User: The target is lactoylglutathione lyase from Mycobacteriaceae, possibly a single domain of it, and the binder is a 77-residue minibinder.
Target sequence: MITHLNSVTVYVSDQQRSVDFYVDKLGFEIRADQDMGPAGRWIEVCPPGAATGLVLVRGDAFDRPDRVGKSADLILATGDIAAAHRTLRESGVPVTEPHPQAWGTSCIATDPDGLDVLIMQPR
Starting binder, our first template: SKEYDIDNMSPEEILDLLARGDRDALRQLMEGGRMQKFVQSVIRSKDPELLKKLAKAAGQNSAIMFAVFQAVRELNQ

The predicted pose of the binder on its target:
């Protein structure tokens, strides 16, 4: 019946800074970018080839400043957590050391608005 | 329940009703894809004051947020 989760809304303070984080540091690509005038842009980003994306909209423009940095508990998967962690650390992104467990390895990165994101590589 | 004369109201009047969470306006606009068409017209207008009102309303009401998604899809096909 349902085939996939299409998108989740993430409220941000600065859309370009968030795009730079997800695209340049996490390897996402832009899926949609609609000009909304003084409300900013309706931007969607997703991992390459993925069905699920994030909608990045300004919290102030959407009257949801309460959601900036608190939009969702995001869990993202990678095929190479060591490379992802190195990229984030070298870019100055707050990120914890990868922690191995029986099911895989994980670390927690913090996006530009203080949203914590679990990054995992399952076994 | 109140019936609004939607077709003779300004976009600003409609957005003000939606921003207040007016149940009767919401019900009337949810029928027949009218919300999507209204939101699409606001985005096409490029009117800065209408766009500000639209975004604020969308952040407070998911039906309006869904209509923004739908309108963006239509505008970018």
């Amino acid at each position: 019946m349902i085939t996939h989760l299409n998108s989740v809304t993430v409220y941000v303070s600065d859309q370009q800074r968030s795009v730079d984080f997800y695209v340049d540091k996490l390897g996402f690509e832009i899926r949609a970018d609609q000009d909304m005038g003084p409300a900013g842009r309706w931007i969607e980003v997703c991992p390459p080839g993925a069905a699920t994306g994030l909608v990045l909209v300004r919290g102030d423009a959407f009257d949801r400043p309460d959601r900036v940095g608190k939009s969702a508990d995001l869990i993202l998967a990678t095929g190479d957590i060591a490379a992802a962690h190195r990229t984030l650390r070298e870019s100055g992104v707050p990120v914890t050391e990868p922690h191995p467990q029986a099911w895989g390895t994980s670390c927690i990165a913090t996006d530009p608005d203080g949203l914590d994101v679990l990054i995992m590589q399952p076994r | 329940s109140k019936e609004y004369d939607i077709d003779n109201m300004s976009p600003e009047e409609i957005l003000d009703l939606l921003a207040r969470g007016d149940r009767d306006a919401l019900r009337q606009l949810m029928e027949g894809g009218r919300m999507q068409k209204f939101v699409q017209s606001v985005i096409r207008s490029k009117d800065p004051e209408l766009l500000k009102k639209l975004a604020k309303a969308a952040g407070q009401n998911s039906a309006i947020m869904f209509a923004v998604f739908q309108a963006v899809r239509e505008l970018n096909q």

Model: Everything I tell you about structure or binding here is computed; a change in binding is a forecast, not a laboratory measurement.

User: Take L51F/F69L first. In the template, Leu51 on helix 4 packs on the target's Met36 and Pro38, and Phe69 on helix 5 packs on its Trp42. If both replacements were made, would you call the result a stronger or weaker binder?

Model: Weaker, by the prediction, so the template stays. Phe51 keeps Met36 but loses Pro38, while Leu69 leaves Trp42 for Glu44 and Val55. The binder's Arg73 gains a salt bridge with Glu44, but hydrogen bonds from Lys56, Gln60 and Asn76 disappear. Those losses probably outweigh the gain, though the pair can't be separated.

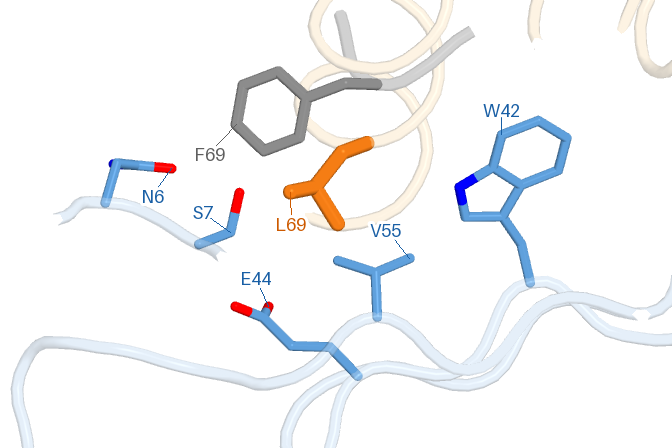
Close-up of F69L, with the old side chain gray, the new one orange and target residues, including Trp42, Glu44 and Val55, blue. Dashes in these pictures mark polar contacts in a single prediction; a bond that most other predictions lack is treated as absent in the text.

User: Next is P48D/L51F/A55G/K56L, all on helix 4. Pro48 packs on Pro38, Leu51 on Met36 and Pro38, and Ala55 on Phe62. Lys56 packs on Asp63 and shares a backbone hydrogen bond with Ala61. Does this weaken or strengthen the binder's grip on the target?

Model: It weakens it greatly, according to the prediction, and the template is unchanged. The model can't place this variant reliably, so there are no new contacts to read. One plausible factor is that three of the replacements trim or alter nonpolar packing while K56L removes a positive charge beside Asp63. Which one matters most is unknown.

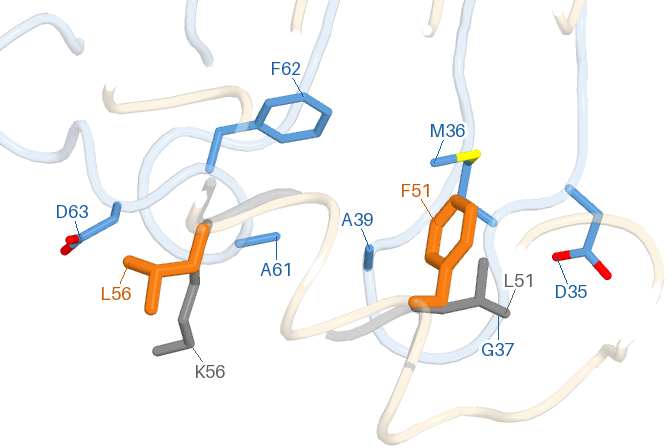
Close-up of L51F and K56L, with the variant laid onto the earlier design's pose and Met36, Ala61, Phe62 and Asp63 among the target residues drawn.

User: Now a single replacement, G59W. Gly59, near the end of helix 4, makes a hydrogen bond through its own backbone to the target's Arg64. Does the G59W variant hold on to the target more tightly?

Model: Seemingly not; its predicted grip loosens a great deal, and we keep the template. No dependable placement emerges for Trp59. The likely reason is size: glycine has no side chain, and tryptophan has the largest.

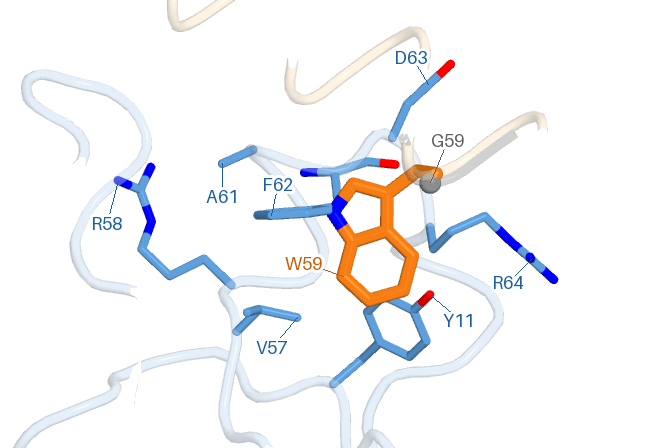
Close-up of G59W, with the variant laid onto the earlier design's pose and Ala61, Phe62, Asp63 and Arg64 among the target residues drawn.

User: What about A55L/R73P? Ala55 packs on Phe62 from helix 4, and Arg73 on helix 5 hydrogen-bonds to the target's Asn6. Would this make a stronger or weaker binder?

Model: Much weaker, the model predicts, so the template carries on. Again the bound arrangement is too uncertain to describe. Proline tends to disrupt helices and cannot replace arginine's charge, which may contribute, but leucine's extra bulk at 55 arrives at the same time.

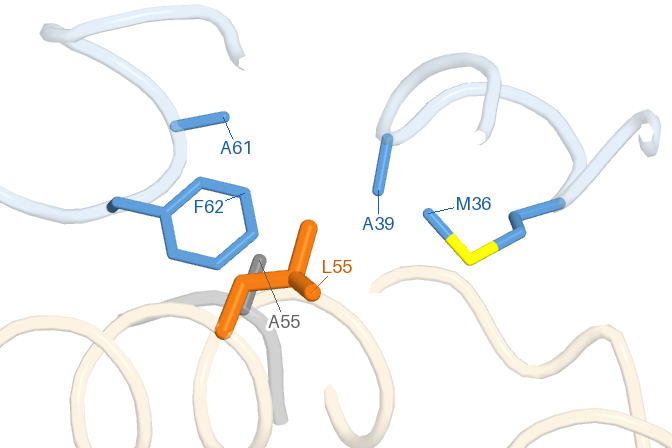
Close-up of A55L, with the target's Met36, Ala39, Ala61 and Phe62 drawn.

User: Then V72W/N76Q, both on helix 5. Val72 packs on Gln34 and Trp42, and Asn76 hydrogen-bonds to Gln34. Is the grip weakened or strengthened?

Model: Weakened, in the prediction; the template remains. The binder shifts on the target. Trp72 now packs on Met36 and Gly37, and Gln76 only grazes Gln34 and Asp35. Met65, Phe66 and Phe69 pick up contacts, but Pro48 and Lys52 lose Pro38, and Lys56 loses its bond to Ala61. Tryptophan's bulk may be what displaces the binder.

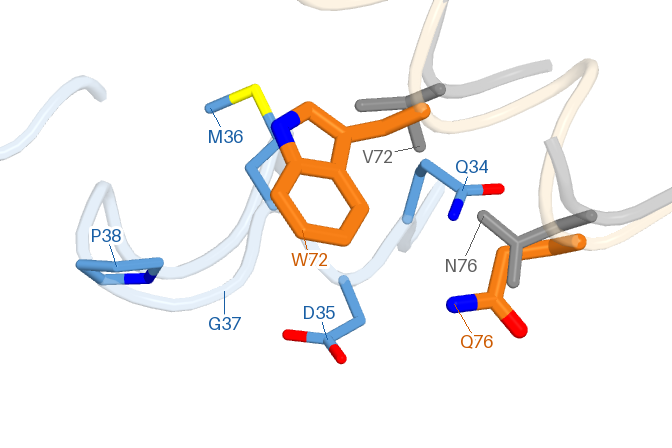
Close-up of V72W and N76Q, with the old binder laid onto the new pose and Gln34, Met36 and Gly37 among the target residues drawn.

User: Staying on helix 5, consider M65L/V68F. Met65 packs on Trp42 and Phe62, and Val68 on Trp42. Does the variant hold on more tightly?

Model: Seemingly not; a large loss is predicted, and the template stands. The contacts can't explain it, because the new pose is unreliable. All four side chains are nonpolar, so a change of size or shape is the more likely issue than a change of polarity.

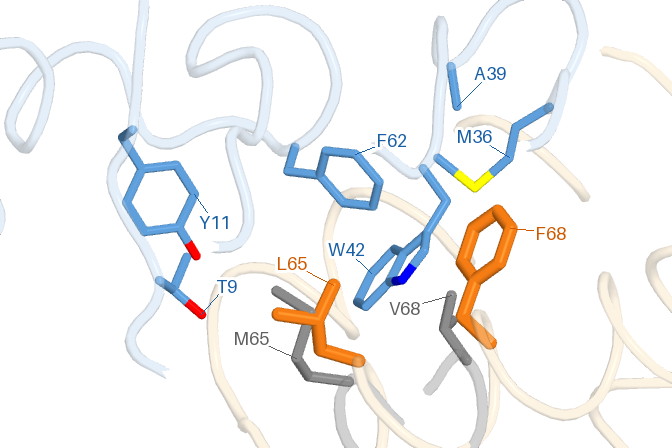
Close-up of M65L and V68F, with Met36, Trp42 and Phe62 among the target residues drawn.

User: M65L returns in L51M/K56H/Q60F/M65L. Leu51 packs on Met36 and Pro38, Lys56 on Asp63 with its backbone bond to Ala61, and Met65 on Trp42 and Phe62. Gln60's side chain hydrogen-bonds to Asp63's backbone. Stronger or weaker?

Model: Far weaker, as predicted, and the template is kept. This variant has no trustworthy pose either. Phe60 cannot make a side-chain hydrogen bond as glutamine did, a possible contributor among four simultaneous replacements.

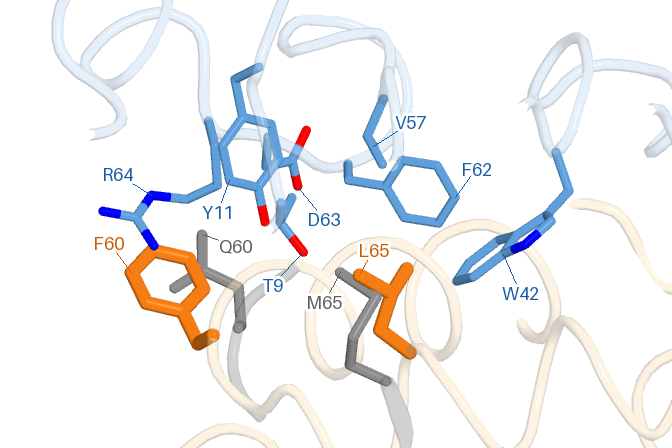
Close-up of M65L and Q60F, with Trp42, Phe62, Asp63 and Arg64 among the target residues drawn.

User: Suppose those last two positions change differently: Q60R/M65E. The old contacts are the ones just described. Would that weaken or strengthen the grip?

Model: Strengthen it, the prediction says, so this variant becomes the template. Arg60 forms a salt bridge with Asp63, while Glu65 hydrogen-bonds to Thr9 and still packs on Trp42. Arg73 now pairs with Glu44, though it also sits near the like-charged Arg31, and Asn76 loses its bond to Gln34. The opposite charges of Arg60 and Asp63 are a likely help, but the two replacements aren't isolated.

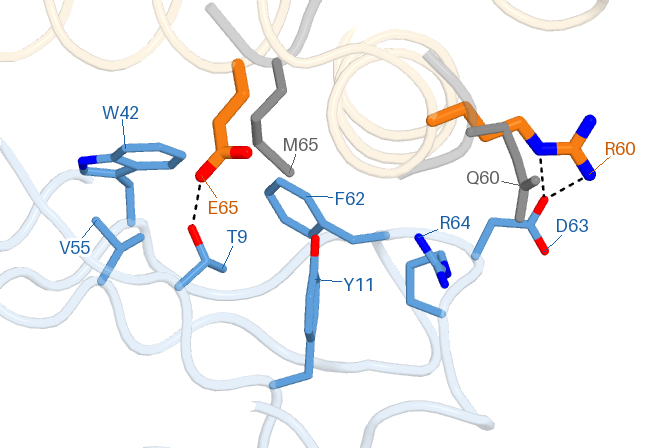
Close-up of M65E and Q60R, with Thr9, Trp42 and Asp63 among the target residues drawn.

User: On this new template, try K56R/R73Y. Lys56 packs on Asp63, and Arg73 has the Glu44 salt bridge and the nearby Arg31. Does the variant hold on more tightly?

Model: Seemingly not; its predicted grip loosens, and the template stays. Arg56 keeps its packing and adds a salt bridge with Asp63, but Tyr73 has no lasting contact with the target. Losing the charge that paired with Glu44 may cost more than Arg56 brings.

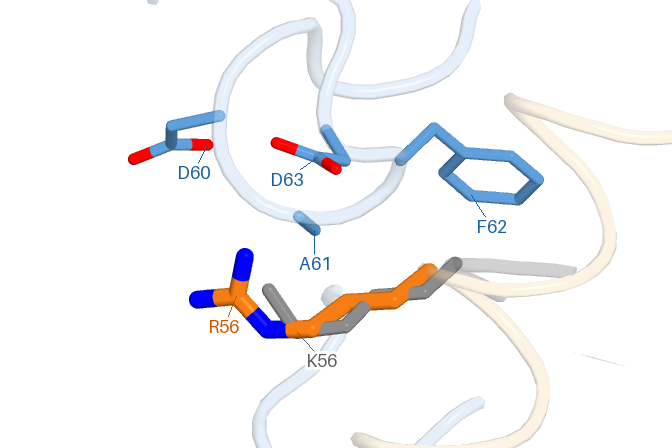
Close-up of K56R, with the target's Asp60, Ala61, Phe62 and Asp63 drawn.

User: Now P48Q/K52H/E65R/F69N. Pro48 and Lys52 pack on Pro38. Glu65 bonds to Thr9 and packs on Trp42, and Phe69 packs on Trp42 and Glu44. Is the result a stronger or weaker binder?

Model: Much weaker, by prediction; no change of template. Gln48 still packs on Pro38, but His52 scarcely reaches it. Arg65 keeps Trp42 without the Thr9 bond, and Asn69 packs on and hydrogen-bonds to Trp42. Asn76 even gains contacts with Ala32, Asp33 and Gln34. The contacts alone don't account for so large a drop.

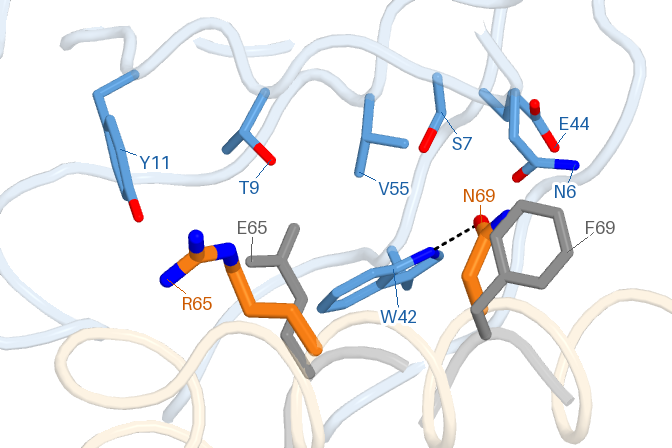
Close-up of F69N and E65R, with Thr9, Trp42 and Glu44 among the target residues drawn.

User: V72Y comes by itself. Val72 packs on Gln34 and Trp42. Does it weaken or strengthen the grip?

Model: It weakens it sharply in the prediction, and the template holds. Tyr72 has no well-defined placement. Tyrosine is bulkier than valine and carries a polar hydroxyl, so it probably suits this packed position poorly.

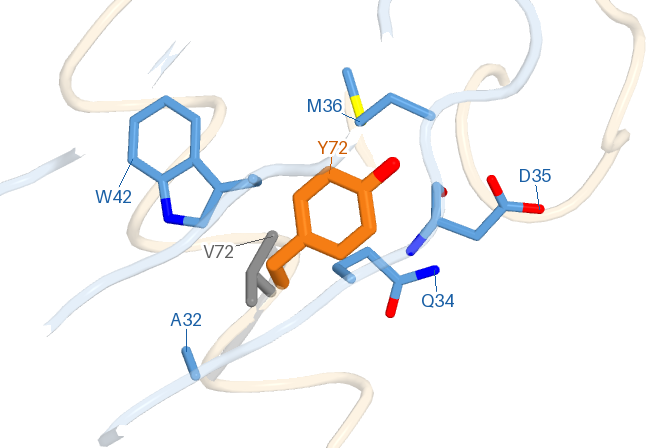
Close-up of V72Y, with the variant laid onto the earlier design's pose and Gln34, Met36 and Trp42 among the target residues drawn.

User: What if methionine returns at 65, in E65M/N76Q? Glu65 bonds to Thr9 and packs on Trp42, and Asn76 barely meets Gln34. Does this variant hold on more tightly?

Model: Seemingly not; its predicted grip stays similar, so the template is retained. Met65 packs on Trp42 and Phe62, and Gln76 hydrogen-bonds to Gln34. Phe69 and Arg73 both lose Glu44. Gains and losses may simply offset each other.

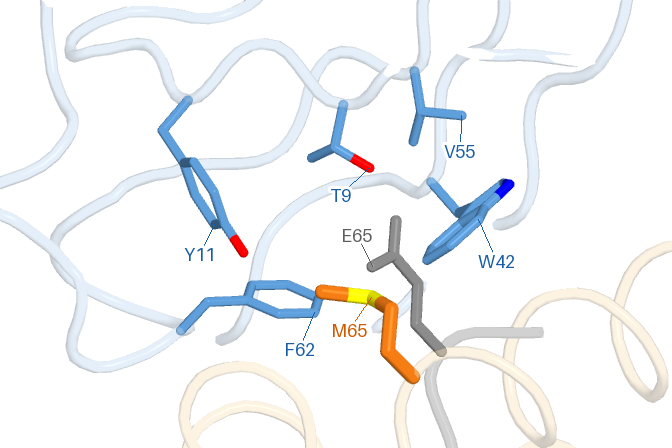
Close-up of E65M, with Thr9, Trp42 and Phe62 among the target residues drawn.

User: Next, K52V/A55Y/V72L/L75H. Lys52 packs on Pro38, Ala55 on Phe62, and Val72 on Gln34 and Trp42; Leu75 just brushes Gln34. Stronger or weaker?

Model: Far weaker, the model predicts, leaving the template as it is. No pose is firm enough to give new contacts. Tyrosine is much larger than the alanine it replaces against Phe62, a possible problem, but four replacements come together.

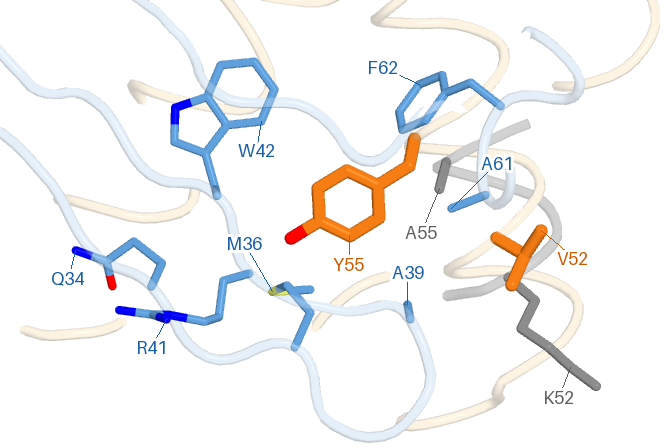
Close-up of A55Y and K52V, with Met36, Ala61 and Phe62 among the target residues drawn.

User: Another set of four: A19E/K52A/E65M/F69G. Ala19 on helix 1 has no steady target contact. Lys52 packs on Pro38, Glu65 bonds to Thr9 and packs on Trp42, and Phe69 packs on Trp42 and Glu44. Weaker or stronger grip?

Model: Stronger, in the prediction, and this variant is the new template. Met65 packs on Tyr11, Trp42 and Phe62. Glu19 still has no steady contact, Ala52 only skims Pro38 and Ala61, and Gly69 hardly meets Trp42 or Glu44. Methionine's nonpolar side chain suits those aromatic neighbors, though no single replacement can claim the gain.

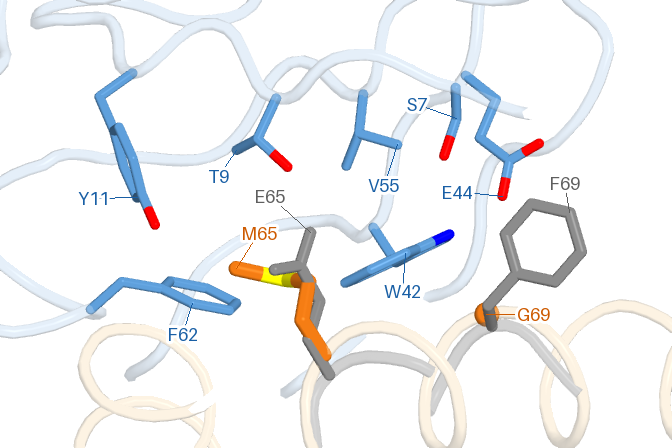
Close-up of E65M and F69G, with Tyr11, Trp42, Glu44 and Phe62 among the target residues drawn.

User: Back to Gly59, this time with G59A. Its backbone still bonds to Arg64. Does the smaller replacement hold on more tightly?

Model: Seemingly not; the predicted grip loosens greatly, and the template is unchanged. Ala59 packs on Phe62 but loses the Arg64 bond. Ala58 loses Phe62, and Arg60 loses a hydrogen bond to Asp63's backbone and its packing on Arg64. Even one methyl group seems to be too much here.

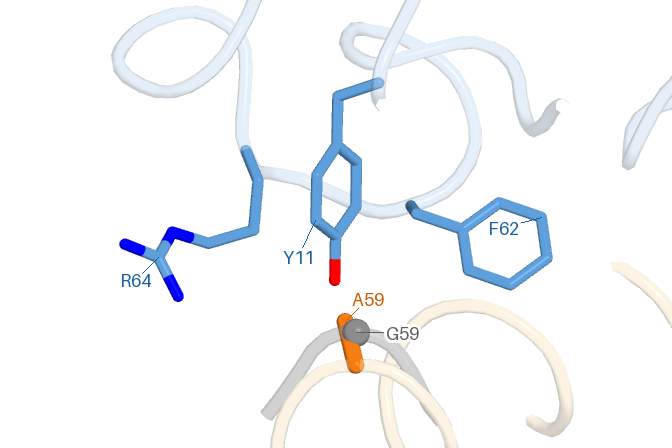
Close-up of G59A, with the target's Tyr11, Phe62 and Arg64 drawn.

User: And F66N alone? Phe66 on helix 5 only lightly meets the target's Asn6. Would you expect a stronger or weaker binder?

Model: Stronger, as predicted, so it becomes the template. Asn66 has no steady target contact, so the interface doesn't explain the gain. Perhaps a polar side chain suits this little-used position better than a large nonpolar one.

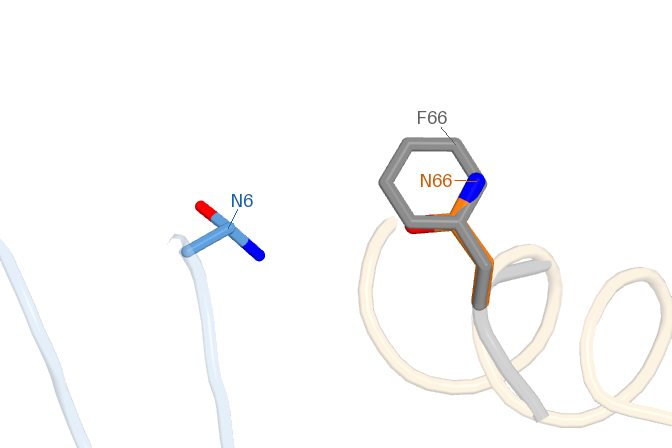
Close-up of F66N, with the target's Asn6 drawn.

User: Last, V39A/N61S. Val39 is on helix 3 and Asn61 in a loop, neither with steady target contact. Is the grip weakened or strengthened?

Model: Neither; the prediction is essentially unchanged, and the template stays. Ala39 and Ser61 don't touch the target steadily either, which fits the small effect.

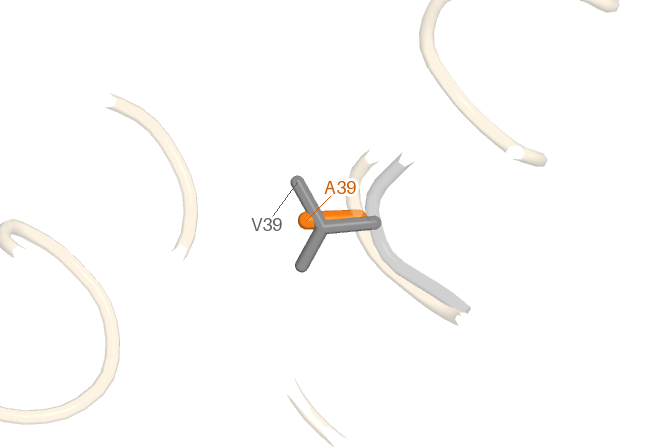
Close-up of V39A, with no target residue close enough to be drawn.

User: Which design is best overall, then?

Model: The F66N variant, predicted to bind far more strongly than the starting design. It differs from the start by A19E, K52A, Q60R, F66N and F69G.
Final binder: SKEYDIDNMSPEEILDLLERGDRDALRQLMEGGRMQKFVQSVIRSKDPELLAKLAKAAGRNSAIMNAVGQAVRELNQ

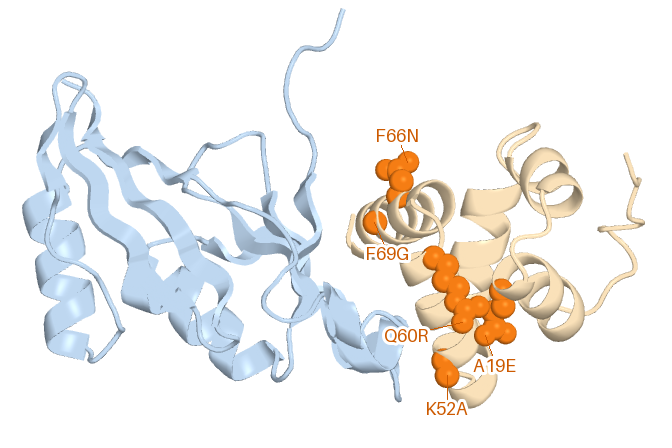
The whole final complex, with the target pale blue, the binder pale orange and the side chains that differ from the start shown as orange spheres.

User: What does this target want from a binder?

Model: The predictions favor a compact, mostly nonpolar face with charge at one edge. On helix 5, Met65 meets Tyr11, Trp42 and Phe62, while Val68 and Val72 pack against Trp42. Keep valine at 72: tyrosine alone fares far worse, and the variants with tryptophan or leucine also lose. Position 65 accepts methionine or glutamate, while leucine and arginine appear only in losing combinations.

On helix 4, keep Gly59, the clearest lesson, since alanine and tryptophan each fail alone. Small Ala55 against Phe62, Leu51 against Met36 and Pro48 against Pro38 also look worth keeping, though their replacements were always tested in company. Near Asp63, favor positive charge: Arg60 pairs with it and Lys56 packs on it.

Avoid bulk at 55, 59 and 72. Don't assume more contact means better binding, either: Gly69 and Ala52 belong to a winning combination despite touching little, and Asn66 helps by itself without steady contact.